User: The target is dynein light chain from sordariomyceta: MPGQNEKEAVPSKDQVDAQVKSADMSDEMQQEAIEIAQEAMLKFNIEKDIAQHIKKTFDDRKGPTWHCIVGRNFGSFVTHETKHFIYFYLGHCAILLFKTQ
The starting antibody Fv, with each chain numbered sequentially, is: VH: EVTLKESGPALVKPTQTLTLTCTFSGFPFDKYFLLIGWIRQPPGKALEWLANIFADDDKNYNPSLKNRLTISKDTSKNQVVLTMTNMDPVDTATYYCARIYGFKDFVWGQGTMVTVSS VL: DIQMTQSPSSLSASVGDRVTITCLASEDVDIFLAWYQQKPGKAPKLLIYAASNLQSGVPSRFSGSGSGTDYTLTISSLQPEDFATYYCQQLLSGPWTFGGGTKVEIK

Co-folded model of the target and the binder:
């Protein structure tokens, strides 16, 4: 069952407090998504460039095809590959990251 | 224990190039959300961010100074190096290196004073 | 560049006073703001990260609040060891600019 499962946020020992709002993704990959998003936000000022960095990093490391949306207020509903979806916040910055075939 | 120590000349003449070395220990410089940066503080004045370098060799420079700054690293020596060209008396300051880990964990070196005068 | 304006530039207060320092950003910095304490001849020491999170080892009399452009550092009951200059810094948009500082003097 593909799903945008709602999980309580998992505390990160080494991270700014991320608030995971919905995930269908392993804990290891969720942690990696949060870390890559932190890197992107430290490197880039513009939401488009942040999203591009996250998407390209995941394509390179996990194989295509990933999609990433970064912003403050948006609604979304997407179809994604099982175990390859996360929606989380860093501060008020919302990050949606998911994979399709 | 994480430590950082700045080294370099205490006195530089106008127009010369400053080279500062930050030697760090107590952590591997291998996480992509980890960076080492340089900050300066003129006597009695506010702090100014200069440049930073990530573990993957990406770099950011303060745009007002970017033509004068070069940052690099040698991970085999646990060193980050800042070069600043065409020094002027207004560049007299204490220079700090710092490690930033994500958005929360900041460790600063003790700083090194650089005086620029004839 | 995002400009950070601190106020006041200096203040004098007595031990036990509540002290409030403000930091105004020229653009929204979300919550990516840090507060530092600096004593003469020393490197800055992180007090607050991500606007409101107390760094380990920092006394609970220090607190931070705000989001967007307006931020506040509060010392609930000033102590003799709190004589220092305080700085804010935004970390959302490079270069990561600092406020001009607030010097706190104990009467």
């Amino acid at each position: 069952m593909p799903g945008q499962n709602e999980k309580e946020a998992v505390p990160s020992k080494d991270q700014v407090d991320a608030q995971v709002k919905s995930a269908d993704m392993s804990d290891e990959m969720q942690q990696e998504a949060i870390e890559i998003a932190q890197e992107a936000m430290l490197k880039f000022n513009i939401e488009k460039d942040i999203a591009q960095h996250i998407k390209k990093t995941f394509d390179d490391r996990k194989g295509p095809t990933w999609h990433c949306i970064v912003g403050r207020n948006f609604g979304s509903f997407v179809t994604h590959e099982t175990k390859h979806f996360i929606y989380f916040y860093l501060g008020h910055c919302a990050i949606l990251l998911f994979k399709t075939q | 224990e994480v430590t950082l120590k700045e080294s370099g000349p205490a006195l530089v003449k106008p127009t010369q190039t400053l080279t500062l070395t930050c030697t760090f220990s107590g952590f591997p410089f291998d996480k992509y959300f980890l960076l080492i940066g340089w900050i300066r503080q003129p006597p009695g004045k506010a702090l100014e961010w200069l440049a930073n370098i990530f573990a993957d060799d990406d770099k950011n420079y303060n745009p007002s100074l970017k033509n004068r700054l070069t940052i690099s690293k040698d991970t085999s020596k646990n060193q980050v190096v800042l070069t600043m060209t065409n020094m002027d008396p207004v560049d007299t300051a204490t220079y700090y290196c710092a490690r930033i880990y994500g958005f929360k964990d900041f460790v600063w070196g003790q700083g090194t004073m650089v005086t620029v005068s004839s | 560049d995002i400009q950070m304006t601190q106020s006041p530039s200096s203040l004098s207060a007595s031990v036990g006073d509540r002290v409030t320092i403000t930091c105004l950003a020229s653009e929204d910095v979300d919550i990516f703001l840090a507060w530092y304490q600096q004593k003469p001849g020393k490197a800055p020491k992180l007090l607050i990260y991500a606007a409101s999170n107390l760094q380990s080892g920092v006394p609970s009399r220090f607190s931070g609040s705000g989001s967007g452009t307006d931020y506040t550092l509060t010392i609930s009951s000033l102590q003799p060891e709190d004589f220092a200059t305080y700085y804010c810094q935004q970390l959302l948009s490079g270069p990561w600019t600092f406020g001009g500082g607030t010097k706190v003097e104990i009467k």

Expert: Every structure and binding outcome here is predicted rather than measured.

User: Does heavy F54Y reduce the binder's affinity for the target?

Expert: Yes, predicted affinity falls sharply. In the starting design, our reference, heavy Phe54 in CDR-H2 rests against target Leu42 and Lys43. The mutant cannot be placed reliably on the target, so its contacts are unknown. Tyrosine adds only a hydroxyl, which may lack room or a polar partner here.

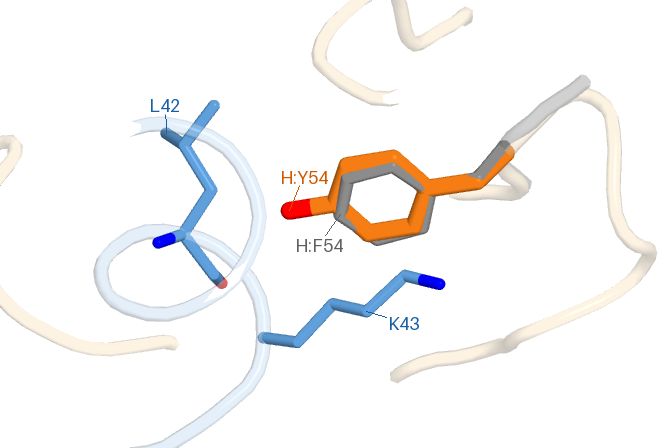
Heavy F54Y overlaid on the reference pose, with the old side chain in gray, the new one in orange, and target Leu42 and Lys43 in blue. Each close-up shows one of several predicted models, with close polar atoms joined by dashes; the discussion ignores those that don't recur across predictions.

User: Is the heavy Y32K mutant a weaker or stronger partner for the target?

Expert: Much weaker, the prediction suggests. Heavy Tyr32 in CDR-H1 hydrogen-bonds to target Glu35 and lies against it, Ile36, Glu39 and Arg61. Lysine might seem suited to the glutamates, but no dependable binding arrangement emerges. Losing the ring's surface, or bringing positive charge near Arg61, could be responsible.

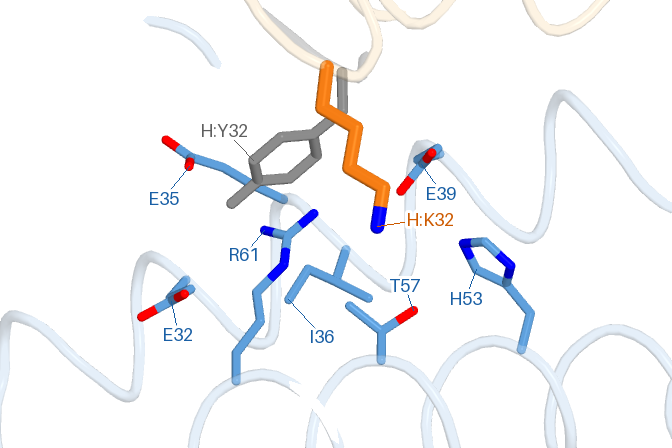
Heavy Y32K overlaid on the reference pose, with target residues including Glu35, Ile36, Glu39 and Arg61.

User: Would you expect heavy F103D to destabilise the complex?

Expert: Yes, it is predicted to be severely destabilised. Heavy Phe103 in CDR-H3 nestles among target Val16, Gln38, Met41 and Leu42. The mutant's position is uncertain, but a short, charged side chain is probably costly to bury in this largely hydrophobic patch.

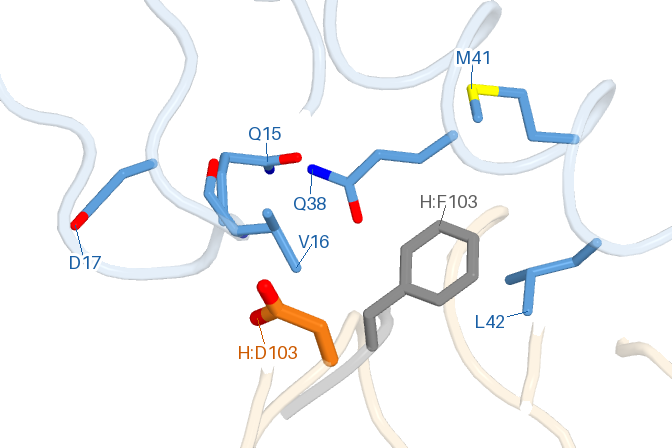
Heavy F103D overlaid on the reference pose, near target Val16, Gln38, Met41 and Leu42.

User: Does heavy F33L lower affinity?

Expert: No, it raises predicted affinity, and this mutant becomes the reference. Heavy Phe33 in CDR-H1 contacts only target Glu35, whereas leucine also reaches Gln38 and Glu39. The smaller, branched side chain seems to fit better along this helix.

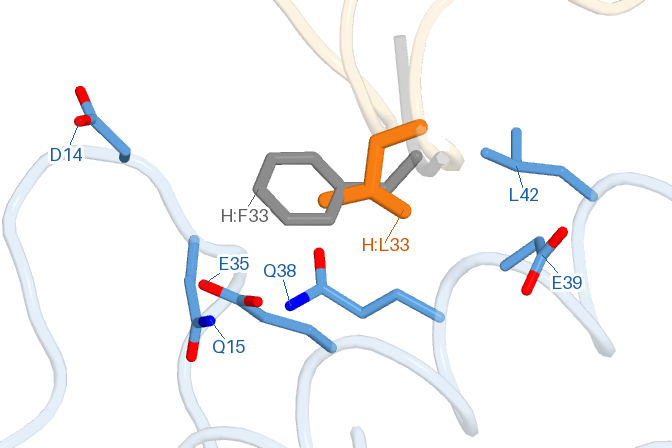
Heavy F33L, with target residues including Glu35, Gln38 and Glu39.

User: Does adding heavy Y32I make a weaker or stronger partner?

Expert: Stronger, as modelled, so it joins heavy F33L in the reference. With heavy Leu33 beside it, Tyr32 lies against target Glu39 and Arg61, without its earlier hydrogen bond. Isoleucine instead meets Glu35 and Glu39, perhaps fitting their nonpolar stems more snugly. The gain comes even though heavy Lys104 loses a hydrogen bond to the backbone of target Lys13.

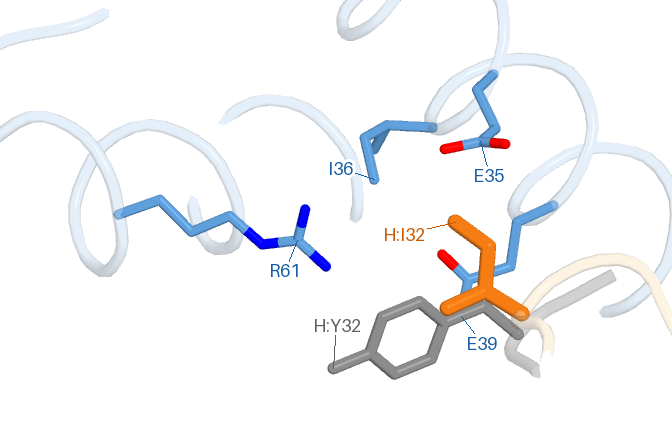
Heavy Y32I, with target Glu35, Ile36, Glu39 and Arg61.

User: Should heavy D58F destabilise the complex?

Expert: No, the complex is expected to be more stable, and the mutation is carried forward. Heavy Asp58 in CDR-H2 forms a salt bridge with target Lys43. Phenylalanine gives that up but still touches Lys43 and extends to Phe44, suggesting that nonpolar packing is worth more here than the charge pair. Heavy Lys104 also regains its bond to the target Lys13 backbone.

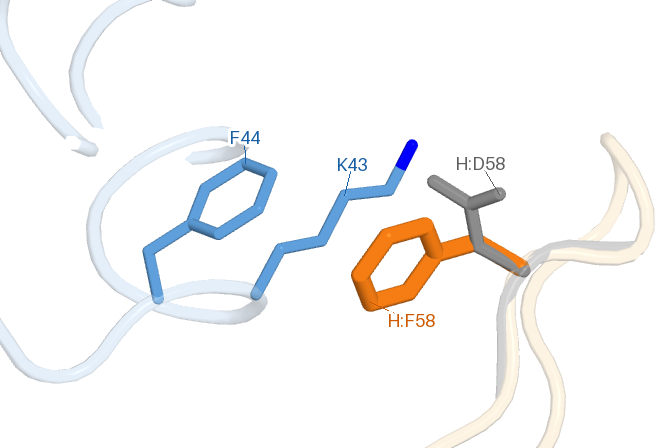
Heavy D58F, with target Lys43 and Phe44.

User: Does light D28Y cost any affinity?

Expert: No, predicted affinity stays about the same, and the reference is kept. Light Asp28 in CDR-L1 makes a salt bridge with target Arg72. Tyrosine leans on that arginine instead, and light Asp30 loses its own bridge to it. The new packing may roughly offset the lost charge pairing.

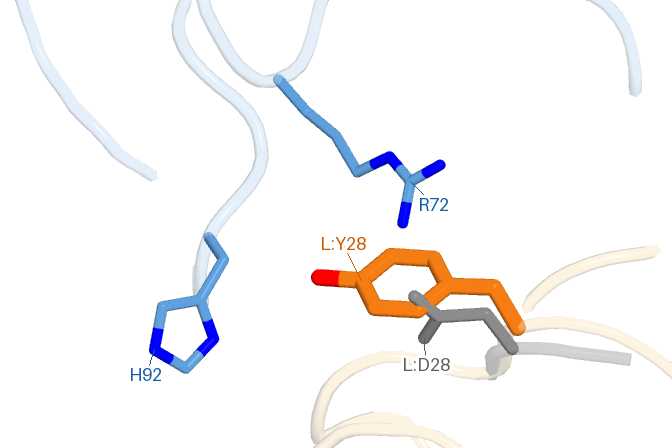
Light D28Y, with target Arg72 and His92.

User: Is light L92Y a weaker or stronger partner?

Expert: Apparently neither, going by the prediction, so it is not adopted. Light Leu92 in CDR-L3 only grazes target Met41 and Asn45, and tyrosine just brushes Arg72. Elsewhere, heavy Ile32 loses contact with target Ile36, and light Asp30 loses a hydrogen bond to target His92, at no evident cost. Neither side chain seems engaged enough to matter much.

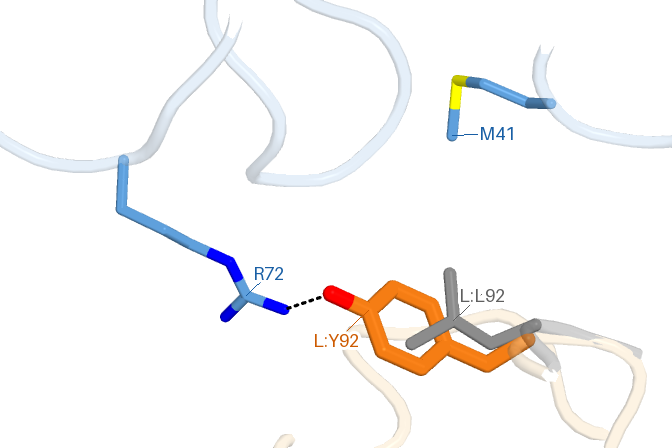
Light L92Y, with target Met41 and Arg72.

User: Would you expect heavy F54M to make the complex less stable?

Expert: Yes, it is predicted to be less stable, so heavy Phe54 stays. Methionine touches target Leu42 and Lys43 just as the ring does, so the local contacts alone do not explain this. A flexible chain may support the interface less firmly: heavy Ile32 parts from target Ile36, and light Asp30 loses its hydrogen bond to the target Cys93 backbone.

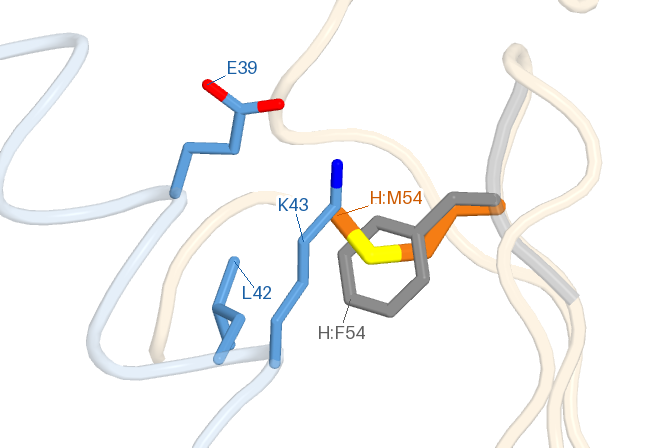
Heavy F54M, with target Glu39, Leu42 and Lys43.

User: Does heavy F54D reduce affinity?

Expert: Yes, the computed loss is large. Aspartate replaces the ring's packing on target Leu42 and Lys43 with a salt bridge to Lys43, but heavy Asp56 loses its bridge to that same lysine. The new charge also sits near target Glu39. Lost packing and repulsion probably outweigh a new contact between heavy Lys104 and target Asp14.

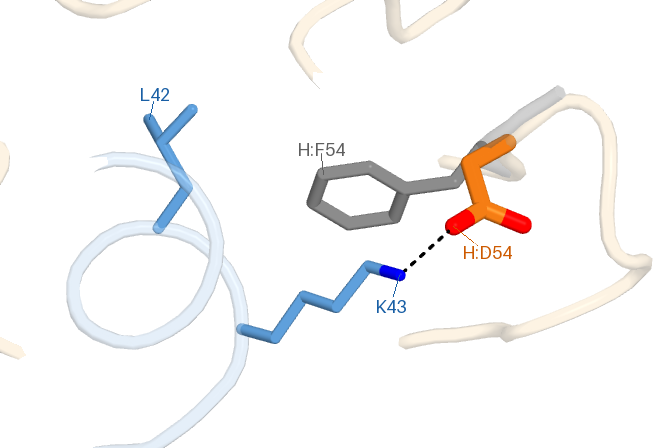
Heavy F54D, with target Leu42 and Lys43.

User: Is the light W96L mutant weaker or stronger?

Expert: Far weaker, according to the prediction. Light Trp96 in CDR-L3 presses against target Leu42, while leucine makes no lasting contact with the target, presumably because it is too short. Light Ser93 gains contact with target Asn45, which does not make up the loss.

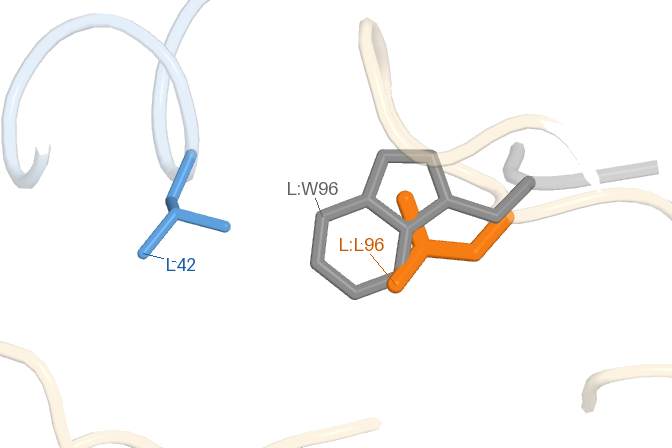
Light W96L, with target Leu42.

User: Would heavy F103Y destabilise the complex?

Expert: No, modelled stability is about the same, and the reference keeps heavy Phe103. Tyrosine retains target Leu42 but no longer packs against Val16, Gln38 or Met41. The contacts do not explain why this costs so little, though the contrast with aspartate suggests that an uncharged aromatic ring suits the site.

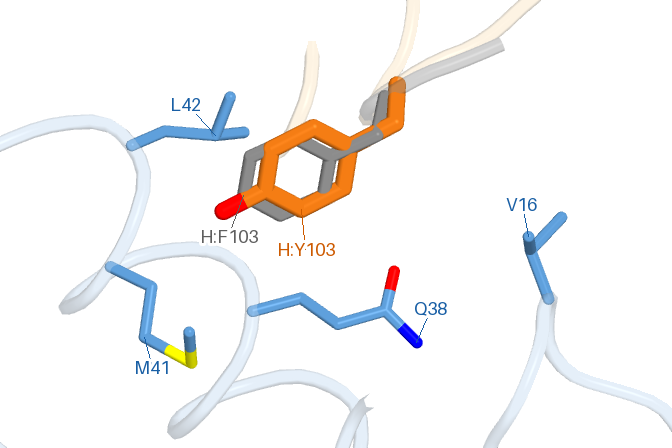
Heavy F103Y, with target Val16, Gln38, Met41 and Leu42.

User: Does heavy F29M lower the binder's affinity?

Expert: No, predicted affinity is essentially unchanged, and the reference stands. Neither phenylalanine nor methionine at this CDR-H1 position keeps contact with the target, which probably explains the tolerance.

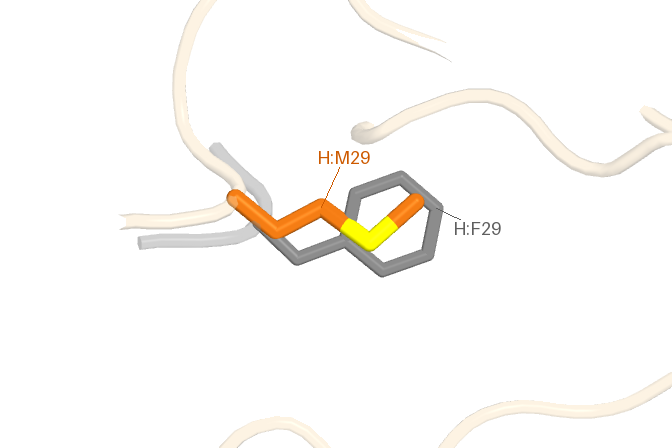
Heavy F29M, with no target residue close enough to be drawn.

User: Does heavy F58P give a weaker or stronger partner?

Expert: A much weaker one is predicted. Heavy Phe58 covers target Lys43 and Phe44, while proline reaches only Lys43. Heavy Asn60 and Lys104 lose their hydrogen bonds to the backbones of target Lys43 and Lys13, respectively, and heavy Ile32 loses target Ile36. Besides removing the aromatic ring, proline may distort CDR-H2 by constraining its backbone.

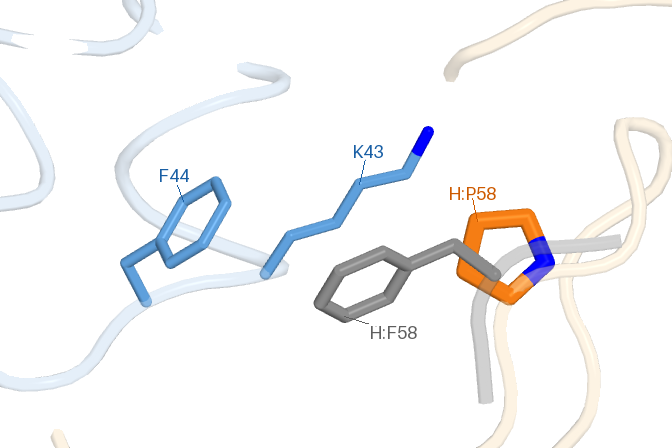
Heavy F58P, with target Lys43 and Phe44.

User: Would you expect light D28W to destabilise the complex?

Expert: No, stability is expected to stay about level, so the reference is unchanged. Tryptophan exchanges the salt bridge to target Arg72 for packing against Arg72, His92 and Cys93. Light Asp30 also loses its bridge to Arg72, and heavy Ile32 its contact with target Ile36. As with tyrosine, gains and losses seem to cancel.

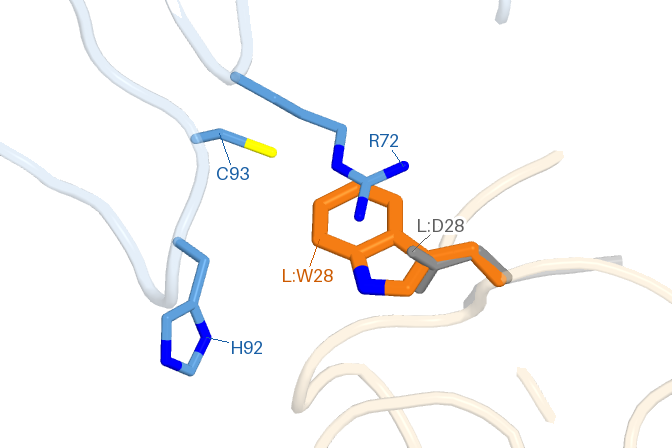
Light D28W, with target Arg72, His92 and Cys93.

User: Which design comes out best overall?

Expert: Heavy Y32I+F33L+D58F, which is predicted to bind far better than the start and has a confidently modelled interface. Its sequence is: VH: EVTLKESGPALVKPTQTLTLTCTFSGFPFDKILLLIGWIRQPPGKALEWLANIFADDFKNYNPSLKNRLTISKDTSKNQVVLTMTNMDPVDTATYYCARIYGFKDFVWGQGTMVTVSS VL: DIQMTQSPSSLSASVGDRVTITCLASEDVDIFLAWYQQKPGKAPKLLIYAASNLQSGVPSRFSGSGSGTDYTLTISSLQPEDFATYYCQQLLSGPWTFGGGTKVEIK

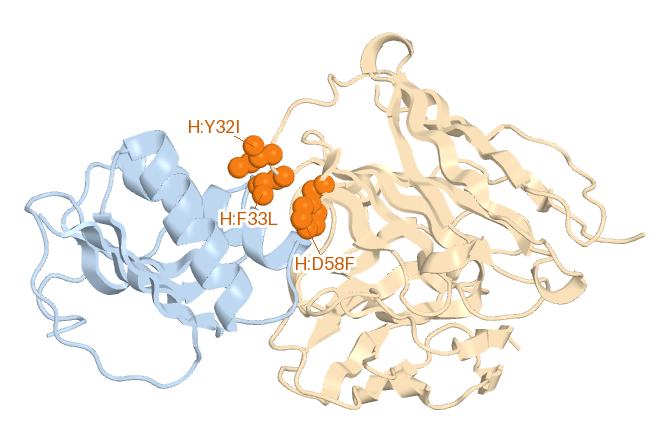
The whole final complex, with the target in pale blue, the binder in pale orange, and heavy Ile32, Leu33 and Phe58 as orange spheres.

User: What does this target want from a binder?

Expert: The predictions favor hydrophobic cover along the target helix from Glu35 to Lys43. Target Leu42 is central, met by heavy Phe54, heavy Phe103 and light Trp96. Of the residues compared, heavy 54 prefers phenylalanine, heavy 103 accepts phenylalanine or tyrosine, and light 96 prefers tryptophan. Branched aliphatic residues at heavy 32 and 33 suit the stretch around target Glu35 and Glu39, while phenylalanine at heavy 58 extends the cover to target Phe44.

Polar contacts surround this core in the model: heavy Asp56 and Asn60 engage target Lys43, and light Asp30 engages target Arg72 and His92. Light 28 accepts aspartate, tyrosine or tryptophan, and light 92 and heavy 29 tolerate the swaps examined.

The predictions argue against aspartate at heavy 54 or 103, lysine at heavy 32, proline at heavy 58 and shortening light 96 to leucine. At heavy 54, even conservative changes to methionine or tyrosine are disfavored.